# Fitting an antibody to a DUF1292 protein

The target, a DUF1292 domain-containing protein from Saccharibacillus: MDIKIVNARMERMEDKSYKGKVEAEVTGHKEPYELTIYSKSGDMWEYSLHFLKQPGPEEEILAFEEFIENDGEAFDTLVDAAWDTMEPAGDEA

The starting binder, an antibody Fv with heavy and light chains: VH: EVTLKESGPALVKPTQTLTLTCTFSGFSLSIENVGVGWIRQPPGKALEWLANINFANEKAYNPSLKNRLTISKDTSKNQVVLTMTNMDPVDTATYYCARILHSALAVWGQGTMVTVSS VL: DIQMTQSPSSLSASVGDRVTITCLASEDVYFFLAWYQQKPGKAPKLLIYAASVLQSGVPSRFSGSGSGTDYTLTISSLQPEDFATYYCQQTLVPPKTFGGGTKVEIK

Predicted starting complex, target first:
Amino acid sequence: MDIKIVNARMERMEDKSYKGKVEAEVTGHKEPYELTIYSKSGDMWEYSLHFLKQPGPEEEILAFEEFIENDGEAFDTLVDAAWDTMEPAGDEA
Amino acid sequence: EVTLKESGPALVKPTQTLTLTCTFSGFSLSIENVGVGWIRQPPGKALEWLANINFANEKAYNPSLKNRLTISKDTSKNQVVLTMTNMDPVDTATYYCARILHSALAVWGQGTMVTVSS
Amino acid sequence: DIQMTQSPSSLSASVGDRVTITCLASEDVYFFLAWYQQKPGKAPKLLIYAASVLQSGVPSRFSGSGSGTDYTLTISSLQPEDFATYYCQQTLVPPKTFGGGTKVEIK
Repeated sequence: MDIKIVNARMERMEDKSYKGKVEAEVTGHKEPYELTIYSKSGDMWEYSLHFLKQPGPEEEILAFEEFIENDGEAFDTLVDAAWDTMEPAGDEA
Repeated sequence: EVTLKESGPALVKPTQTLTLTCTFSGFSLSIENVGVGWIRQPPGKALEWLANINFANEKAYNPSLKNRLTISKDTSKNQVVLTMTNMDPVDTATYYCARILHSALAVWGQGTMVTVSS
Repeated sequence: DIQMTQSPSSLSASVGDRVTITCLASEDVYFFLAWYQQKPGKAPKLLIYAASVLQSGVPSRFSGSGSGTDYTLTISSLQPEDFATYYCQQTLVPPKTFGGGTKVEIK
């Protein structure tokens, strides 16, 4: 399964938790996806997957969910894509 | 077609340890990583979340039950097991297992009633 | 812990009515909110996940909305098979707490 990450972002929330969003396309699937991720500490992540713009085929989103959960690196790659968008320091000199 | 079924004793005495199993049909835990949650419902009362084991095998427990809960996967038997120690009559409830998908409880077992009495 | 306050606890309605059930979280749950339907003697069934996404096979008269701490389940035109108890659940952080339930009864 070929996944193209189109956009990703991660926000450090006021309570020091992390909320991320990843927009992804899967080769051969009709509709793009949005993955929402959340972690209180950055160690354990919850995710929710849904179609980005409009509903697509159910069998395709189910296949993507199964891939995310069963591939040894897919979920971590998606989390890292969002994580790596955070600026190490938001300082202005 | 994925189904889950809870099994365990219908009657438990106070202080005993309850062991419940959730058995999957329609897929294999030795091939697929899936998350499972356990939920209970006392007669006539609301649903109460007990524990999760997610697709990455990370575990979480309801802190109101202190250290009474243990959740594990047994992939060779296609089962997820919940153990609850020091049972009390207030723990009388229907116990459910459910498959986690989208962080939600997407597929539920039929439930098993556990009565705790002396 | 995030507390979930569901209202009303019960309501009476007629077939064809628009029904609205609310779920209030003690903290922002960032759309990690699910809705379940439970009929007597049966296991709950997932209706809505991610606050607004309809689970496969669920009729389109069900919809979810809301943000932050305030979430709503709406049944646009109540049908005889919709008389049940409805639960919300925050799915953001453990304990993954449920609301107290809303029993929808025939008027």

The site on the target has two parts. A helical side carries Glu58, Glu65, Glu66, Glu69, Asn70, Phe75 and Asp76, while a set of strands presents Thr36, Tyr38 and the stretch from Glu46 to His50. Numbering is sequential along each chain and follows no antibody scheme.

Nothing here is measured: both the structures and the effects on binding are computed. Each variant is built on, and compared with, the best design so far, called the baseline.

## Heavy CDR1 and the helical side

Might the heavy L29R variant bind the target more poorly? No, predicted binding is similar. Heavy Leu29 has no consistent contact with the target, whereas arginine forms a salt bridge with target Glu66. The attraction may only just repay the cost of ordering a flexible side chain and stripping away its water. The baseline stays.

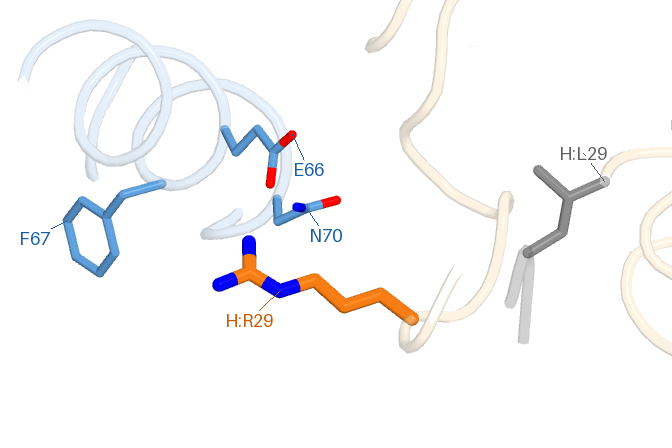
Heavy L29R overlaid near target Glu66, Phe67 and Asn70, with the old side chain gray, the new one orange and target residues blue. Each close-up shows one of several predicted models, with close polar atoms joined by dashes; only those that persist from model to model count as bonds in the text.

Should we expect heavy N33G + H102N to boost binding? No, expect a steep decline. Heavy Asn33 hydrogen bonds to the backbone of target Glu69 and, through its own backbone, to Asn70. Heavy His102, in CDR3, rests against target Glu65 and hydrogen bonds to it. The variant cannot be placed reliably on the target. Shortening two polar contacts could be responsible, but their shares cannot be separated.

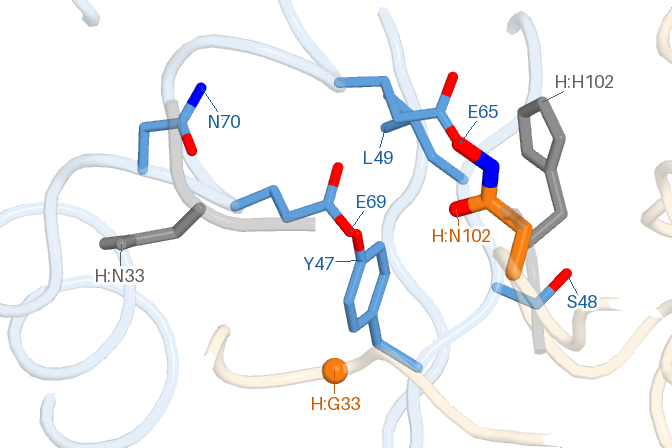
Heavy N33G + H102N with target Tyr47, Ser48, Leu49, Glu65, Glu69 and Asn70.

Is heavy E32S + N33Y likely to keep, gain or lose binding? It is predicted to lose a great deal. Heavy Glu32 only grazes target Asn70, while Asn33 makes the hydrogen bonds just described. Again, no dependable binding geometry emerges. Both poor variants replace Asn33, suggesting that its compact amide suits this spot, though neither changes it alone.

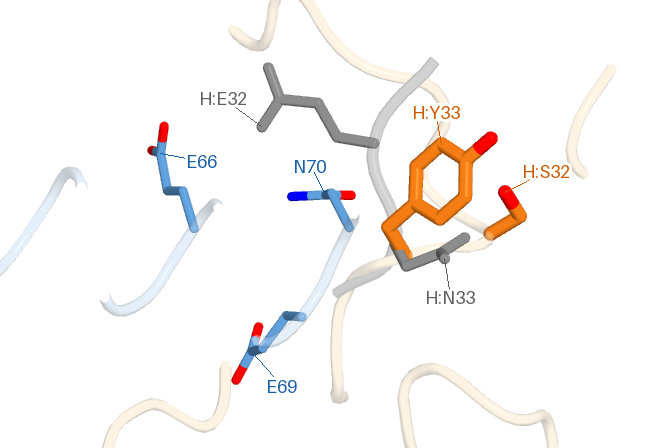
Heavy E32S + N33Y overlaid on the baseline near target Glu66, Glu69 and Asn70.

## Heavy CDR2 and the two CDR1 loops

Does heavy A56R bind more tightly than the baseline? Yes, in the prediction it does. Heavy Ala56 makes no lasting contact, but arginine lies against target Phe75 and forms a salt bridge with Asp76. Its long chain and flat, positive tip seem well matched to an aromatic ring beside an acid. A56R joins the baseline.

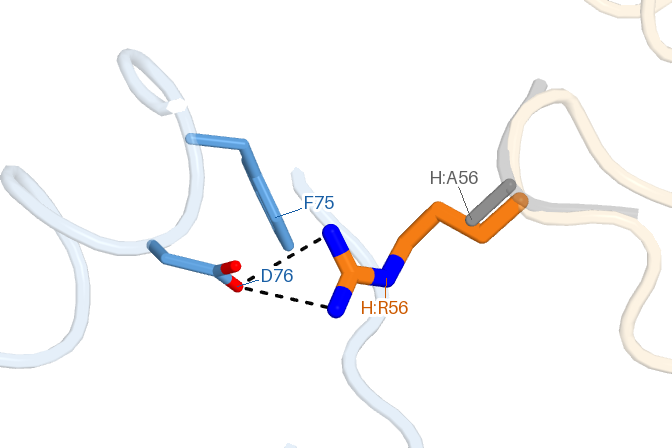
Heavy A56R with target Phe75 and Asp76.

How does heavy F55L change affinity? It is predicted to lower it sharply. Heavy Phe55 nestles against target Tyr47, Glu69 and Phe75, spanning strand and helix. With leucine, the antibody's placement becomes uncertain. Leucine is also hydrophobic, so the ring's size and flat shape probably matter here. Phe55 stays.

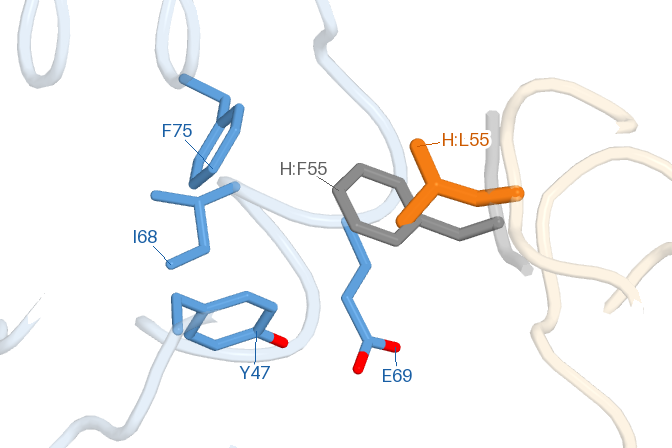
Heavy F55L with target Tyr47, Ile68, Glu69 and Phe75.

Might heavy N33D + light F32L bind more poorly? Yes, much poorer binding is expected. Heavy Asp33 touches target Asn70 but lacks asparagine's hydrogen bonds, and it brings negative charge to an acidic surface. Light Phe32 covers target Thr36, Tyr38, Glu46, Tyr47 and Ser48, of which leucine keeps only Tyr38. Light Tyr30 also loses touch with target Lys19. Either mutation, or both, could account for the drop.

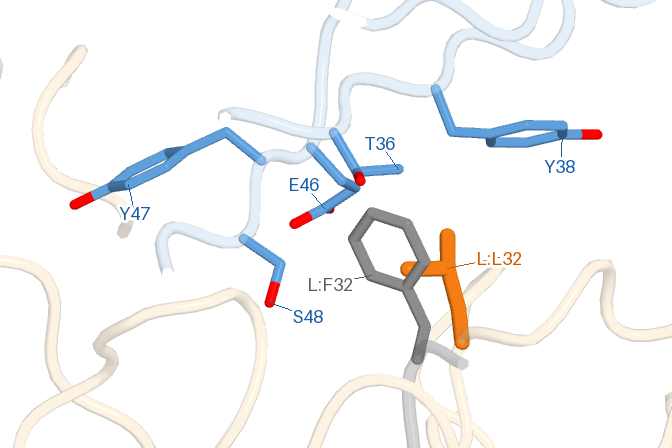
Light F32L with target Thr36, Tyr38, Glu46, Tyr47 and Ser48.

## Heavy CDR3 among the glutamates

Should we expect heavy L101R to strengthen binding? No, expect little change. Like leucine, arginine leans on target Glu65, and it adds a salt bridge there. Neighboring heavy His102 also gains contact with target Leu49, including a hydrogen bond to its backbone. These additions bring no clear benefit, which the contacts do not explain, and the baseline keeps leucine.

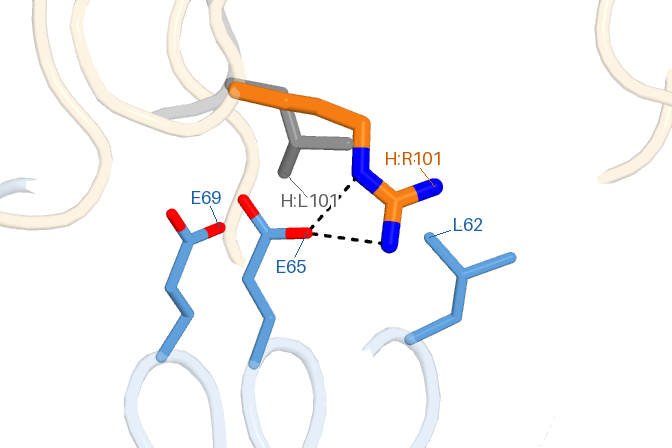
Heavy L101R with target Leu62, Glu65 and Glu69.

Would heavy L101N keep, gain or lose binding? It is predicted to keep it. Asparagine stays against target Glu65 and adds a hydrogen bond, while heavy Ser103 loses its bonds to target Glu46 and the Tyr47 backbone. With hydrophobic, charged and neutral polar residues faring alike, heavy position 101 looks tolerant. The baseline is unchanged.

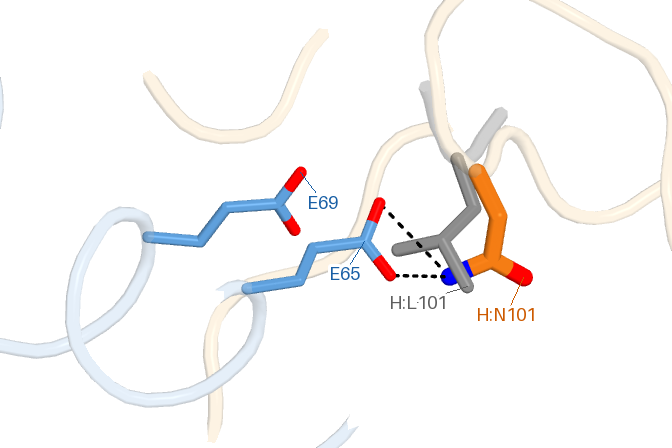
Heavy L101N with target Glu65 and Glu69.

Does heavy L29R + I100K bind more tightly than the baseline? Yes, tighter binding is predicted. Heavy Ile100 only brushes target Glu69, whereas lysine forms a salt bridge with Glu46. Heavy Arg29, replacing the unengaged leucine, pairs with target Glu66 and now also touches and hydrogen bonds to Asn70. Heavy Asn33 trades its backbone bond to Asn70 for a packing contact.

L29R alone makes little difference in the starting design, so it is tempting to credit the lysine. But I100K is never tested alone, and the two may cooperate. Both are carried forward.

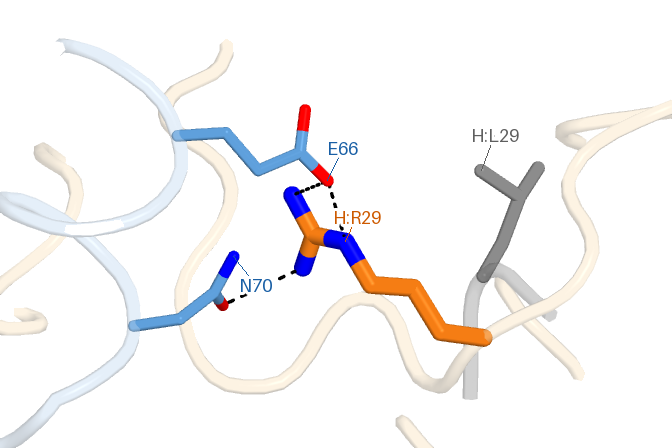
Heavy L29R, with old and new binders overlaid, near target Glu66 and Asn70.

## The light chain, from helix to strands

How does light S56H change affinity? The prediction leaves it about the same. Light Ser56 already touches and hydrogen bonds to target Glu58. Histidine does both and also reaches Leu62, an addition that seems too small to matter. Serine stays.

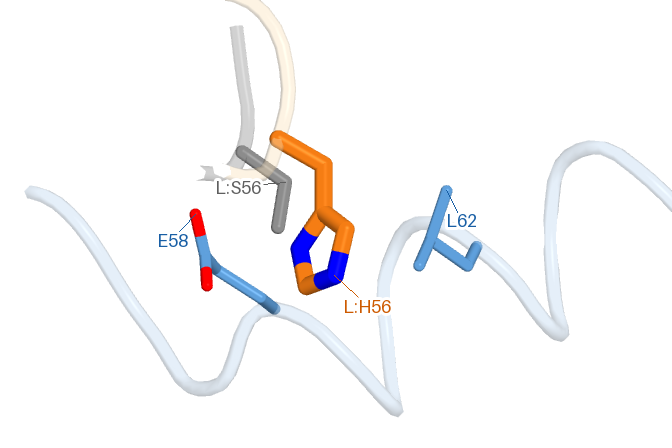
Light S56H with target Glu58 and Leu62.

Might light A50F bind more poorly? No, it is predicted to bind far better. Light Ala50 scarcely reaches target Ser48, while phenylalanine spreads across Thr36, Ser48 and His50. The ring probably buries strand surface that a methyl group leaves open. Heavy Ser103 loses hydrogen bonds to target Glu46 and the Tyr47 backbone, apparently an affordable price. A50F enters the baseline.

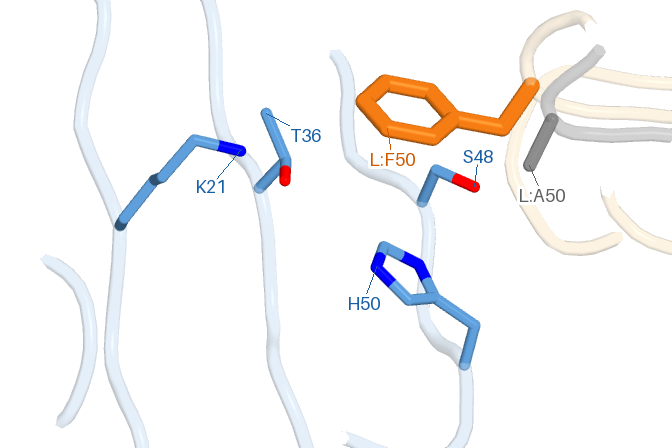
Light A50F with target Lys21, Thr36, Ser48 and His50.

Should we expect a boost from light F32V? No, expect a large decline. In this baseline, light Phe32 lies over target Thr36, Tyr38, Glu46 and Tyr47. Valine holds none of them steadily, probably because it is too short. Light Tyr30 loses target Lys19 as well, and a regained hydrogen bond from heavy Ser103 to the target's Tyr47 backbone does not compensate.

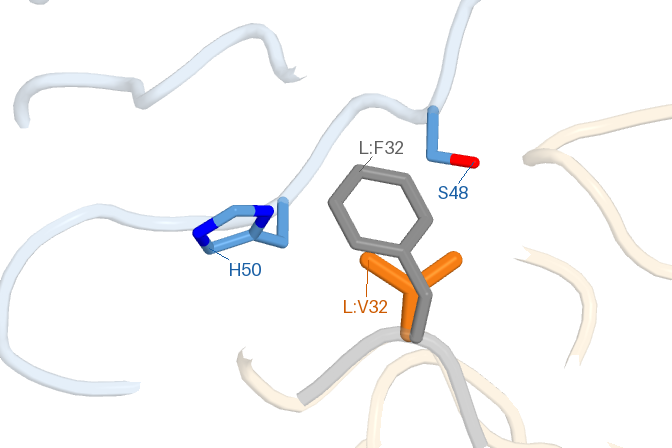
Light F32V, with old and new binders overlaid, near target Ser48 and His50.

Is light F32Y likely to keep, gain or lose binding? A large loss is predicted. Tyrosine adds only a hydroxyl, yet the antibody is modelled in a different position. In place of the strand contacts, light Tyr32 hydrogen bonds to the backbone of target Met86 and touches Glu87. The original niche may lack room or a partner for that hydroxyl. Together with valine, this suggests a need for both the right size and a nonpolar tip, and Phe32 remains.

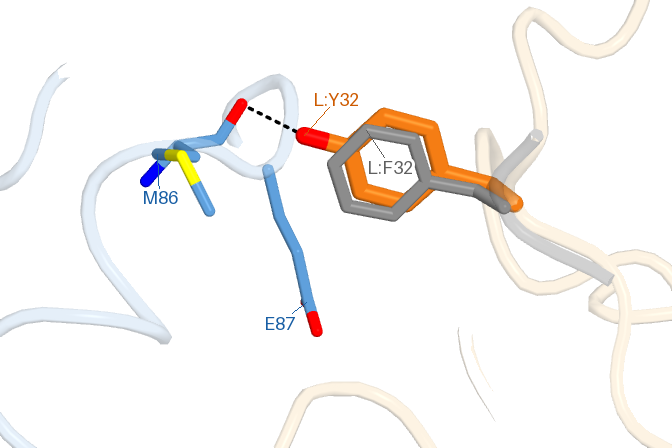
Light F32Y, with old and new binders overlaid, near target Met86 and Glu87.

## Aromatic residues on both chains

Does heavy F27H bind more tightly than the baseline? No, it is predicted to bind about as tightly. Neither phenylalanine nor histidine makes a persistent target contact here, which may explain the indifference. Heavy Arg99 loses its salt bridge with target Glu66 at no evident cost. The mutation is not kept.

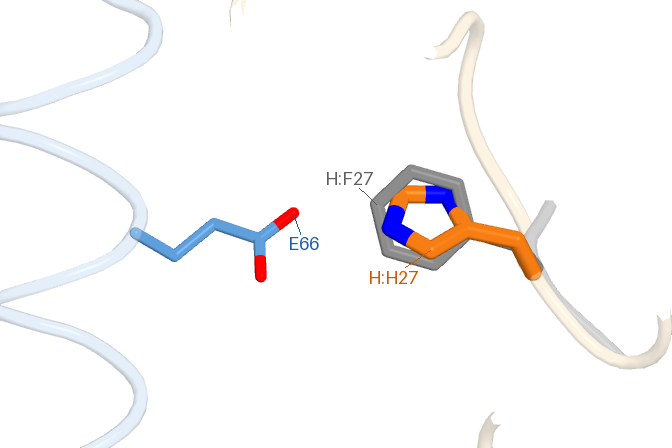
Heavy F27H with target Glu66.

What does heavy F55L + light Y49L do to affinity? Predicted affinity falls steeply. The pair removes heavy Phe55's ring from target Tyr47, Glu69 and Phe75, along with light Tyr49, a framework residue that hydrogen bonds to the backbone of target Leu49. The resulting complex is too uncertain to interpret. F55L is already very damaging alone, so this says little about Tyr49.

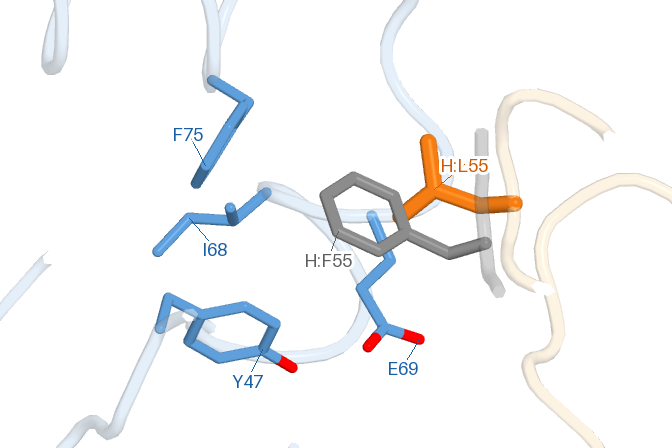
Heavy F55L overlaid on the baseline near target Tyr47, Ile68, Glu69 and Phe75.

Might light F50Y + L92N bind more poorly? Yes, far poorer binding is expected. In the baseline, light Phe50 covers target Thr36, Ser48 and His50, and light Leu92 sits against target Tyr38. In the variant, the antibody shifts. Light Tyr50 hydrogen bonds to target Arg12 and meets Tyr18 and Trp83, while light Asn92 touches target Pro88. Heavy His102 and Ser103 lose their hydrogen bonds to target Glu65 and Tyr47, respectively. Added polarity may spoil the fit on the strands, but neither mutation can be singled out.

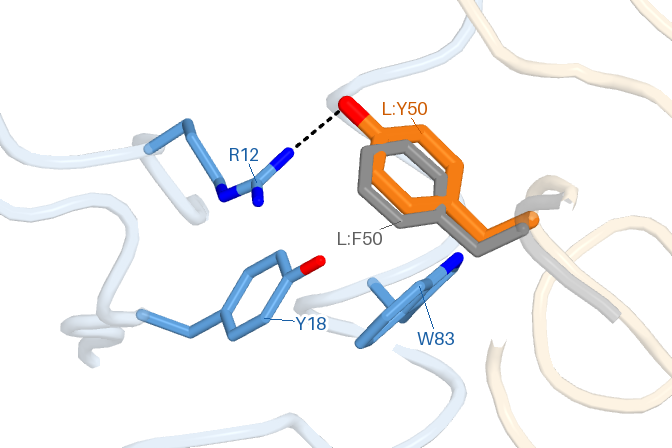
Light F50Y, with old and new binders overlaid, near target Arg12, Tyr18 and Trp83.

## The whole interface

The best design carries heavy L29R + A56R + I100K and light A50F. It is predicted to bind far better than the start, and its interface is modelled with confidence.

Its sequence: VH: EVTLKESGPALVKPTQTLTLTCTFSGFSRSIENVGVGWIRQPPGKALEWLANINFRNEKAYNPSLKNRLTISKDTSKNQVVLTMTNMDPVDTATYYCARKLHSALAVWGQGTMVTVSS VL: DIQMTQSPSSLSASVGDRVTITCLASEDVYFFLAWYQQKPGKAPKLLIYFASVLQSGVPSRFSGSGSGTDYTLTISSLQPEDFATYYCQQTLVPPKTFGGGTKVEIK

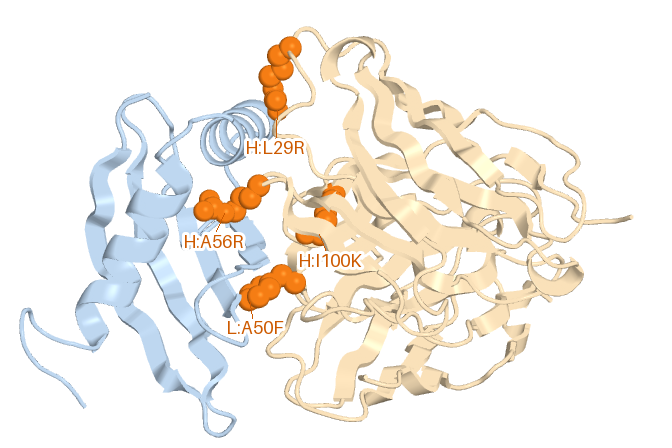
The final complex, with the target pale blue, the binder pale orange and side chains that differ from the start as orange spheres.

The predictions favor phenylalanine at light 32 and light 50, over the target's strands, and at heavy 55, against target Tyr47 and Phe75. They also favor well-placed positive charge: arginine at heavy 56 beside target Phe75 and Asp76, and heavy Arg29 and Lys100, taken together, facing target Glu66 and Glu46. An extra salt bridge is not always an improvement, however. Heavy 101 accepts quite different side chains with little effect, and histidine makes little difference at heavy 27 or light 56.

The predictions argue against smaller aliphatic residues at heavy 55 or light 32, and against even tyrosine at light 32. Less firmly, because the evidence comes from paired mutations, they favor keeping polar Asn33 and His102 on the heavy chain and avoiding added polarity at light 50 and 92. This target appears to want closely fitted nonpolar rings, supported by positive side chains that reach its acidic residues.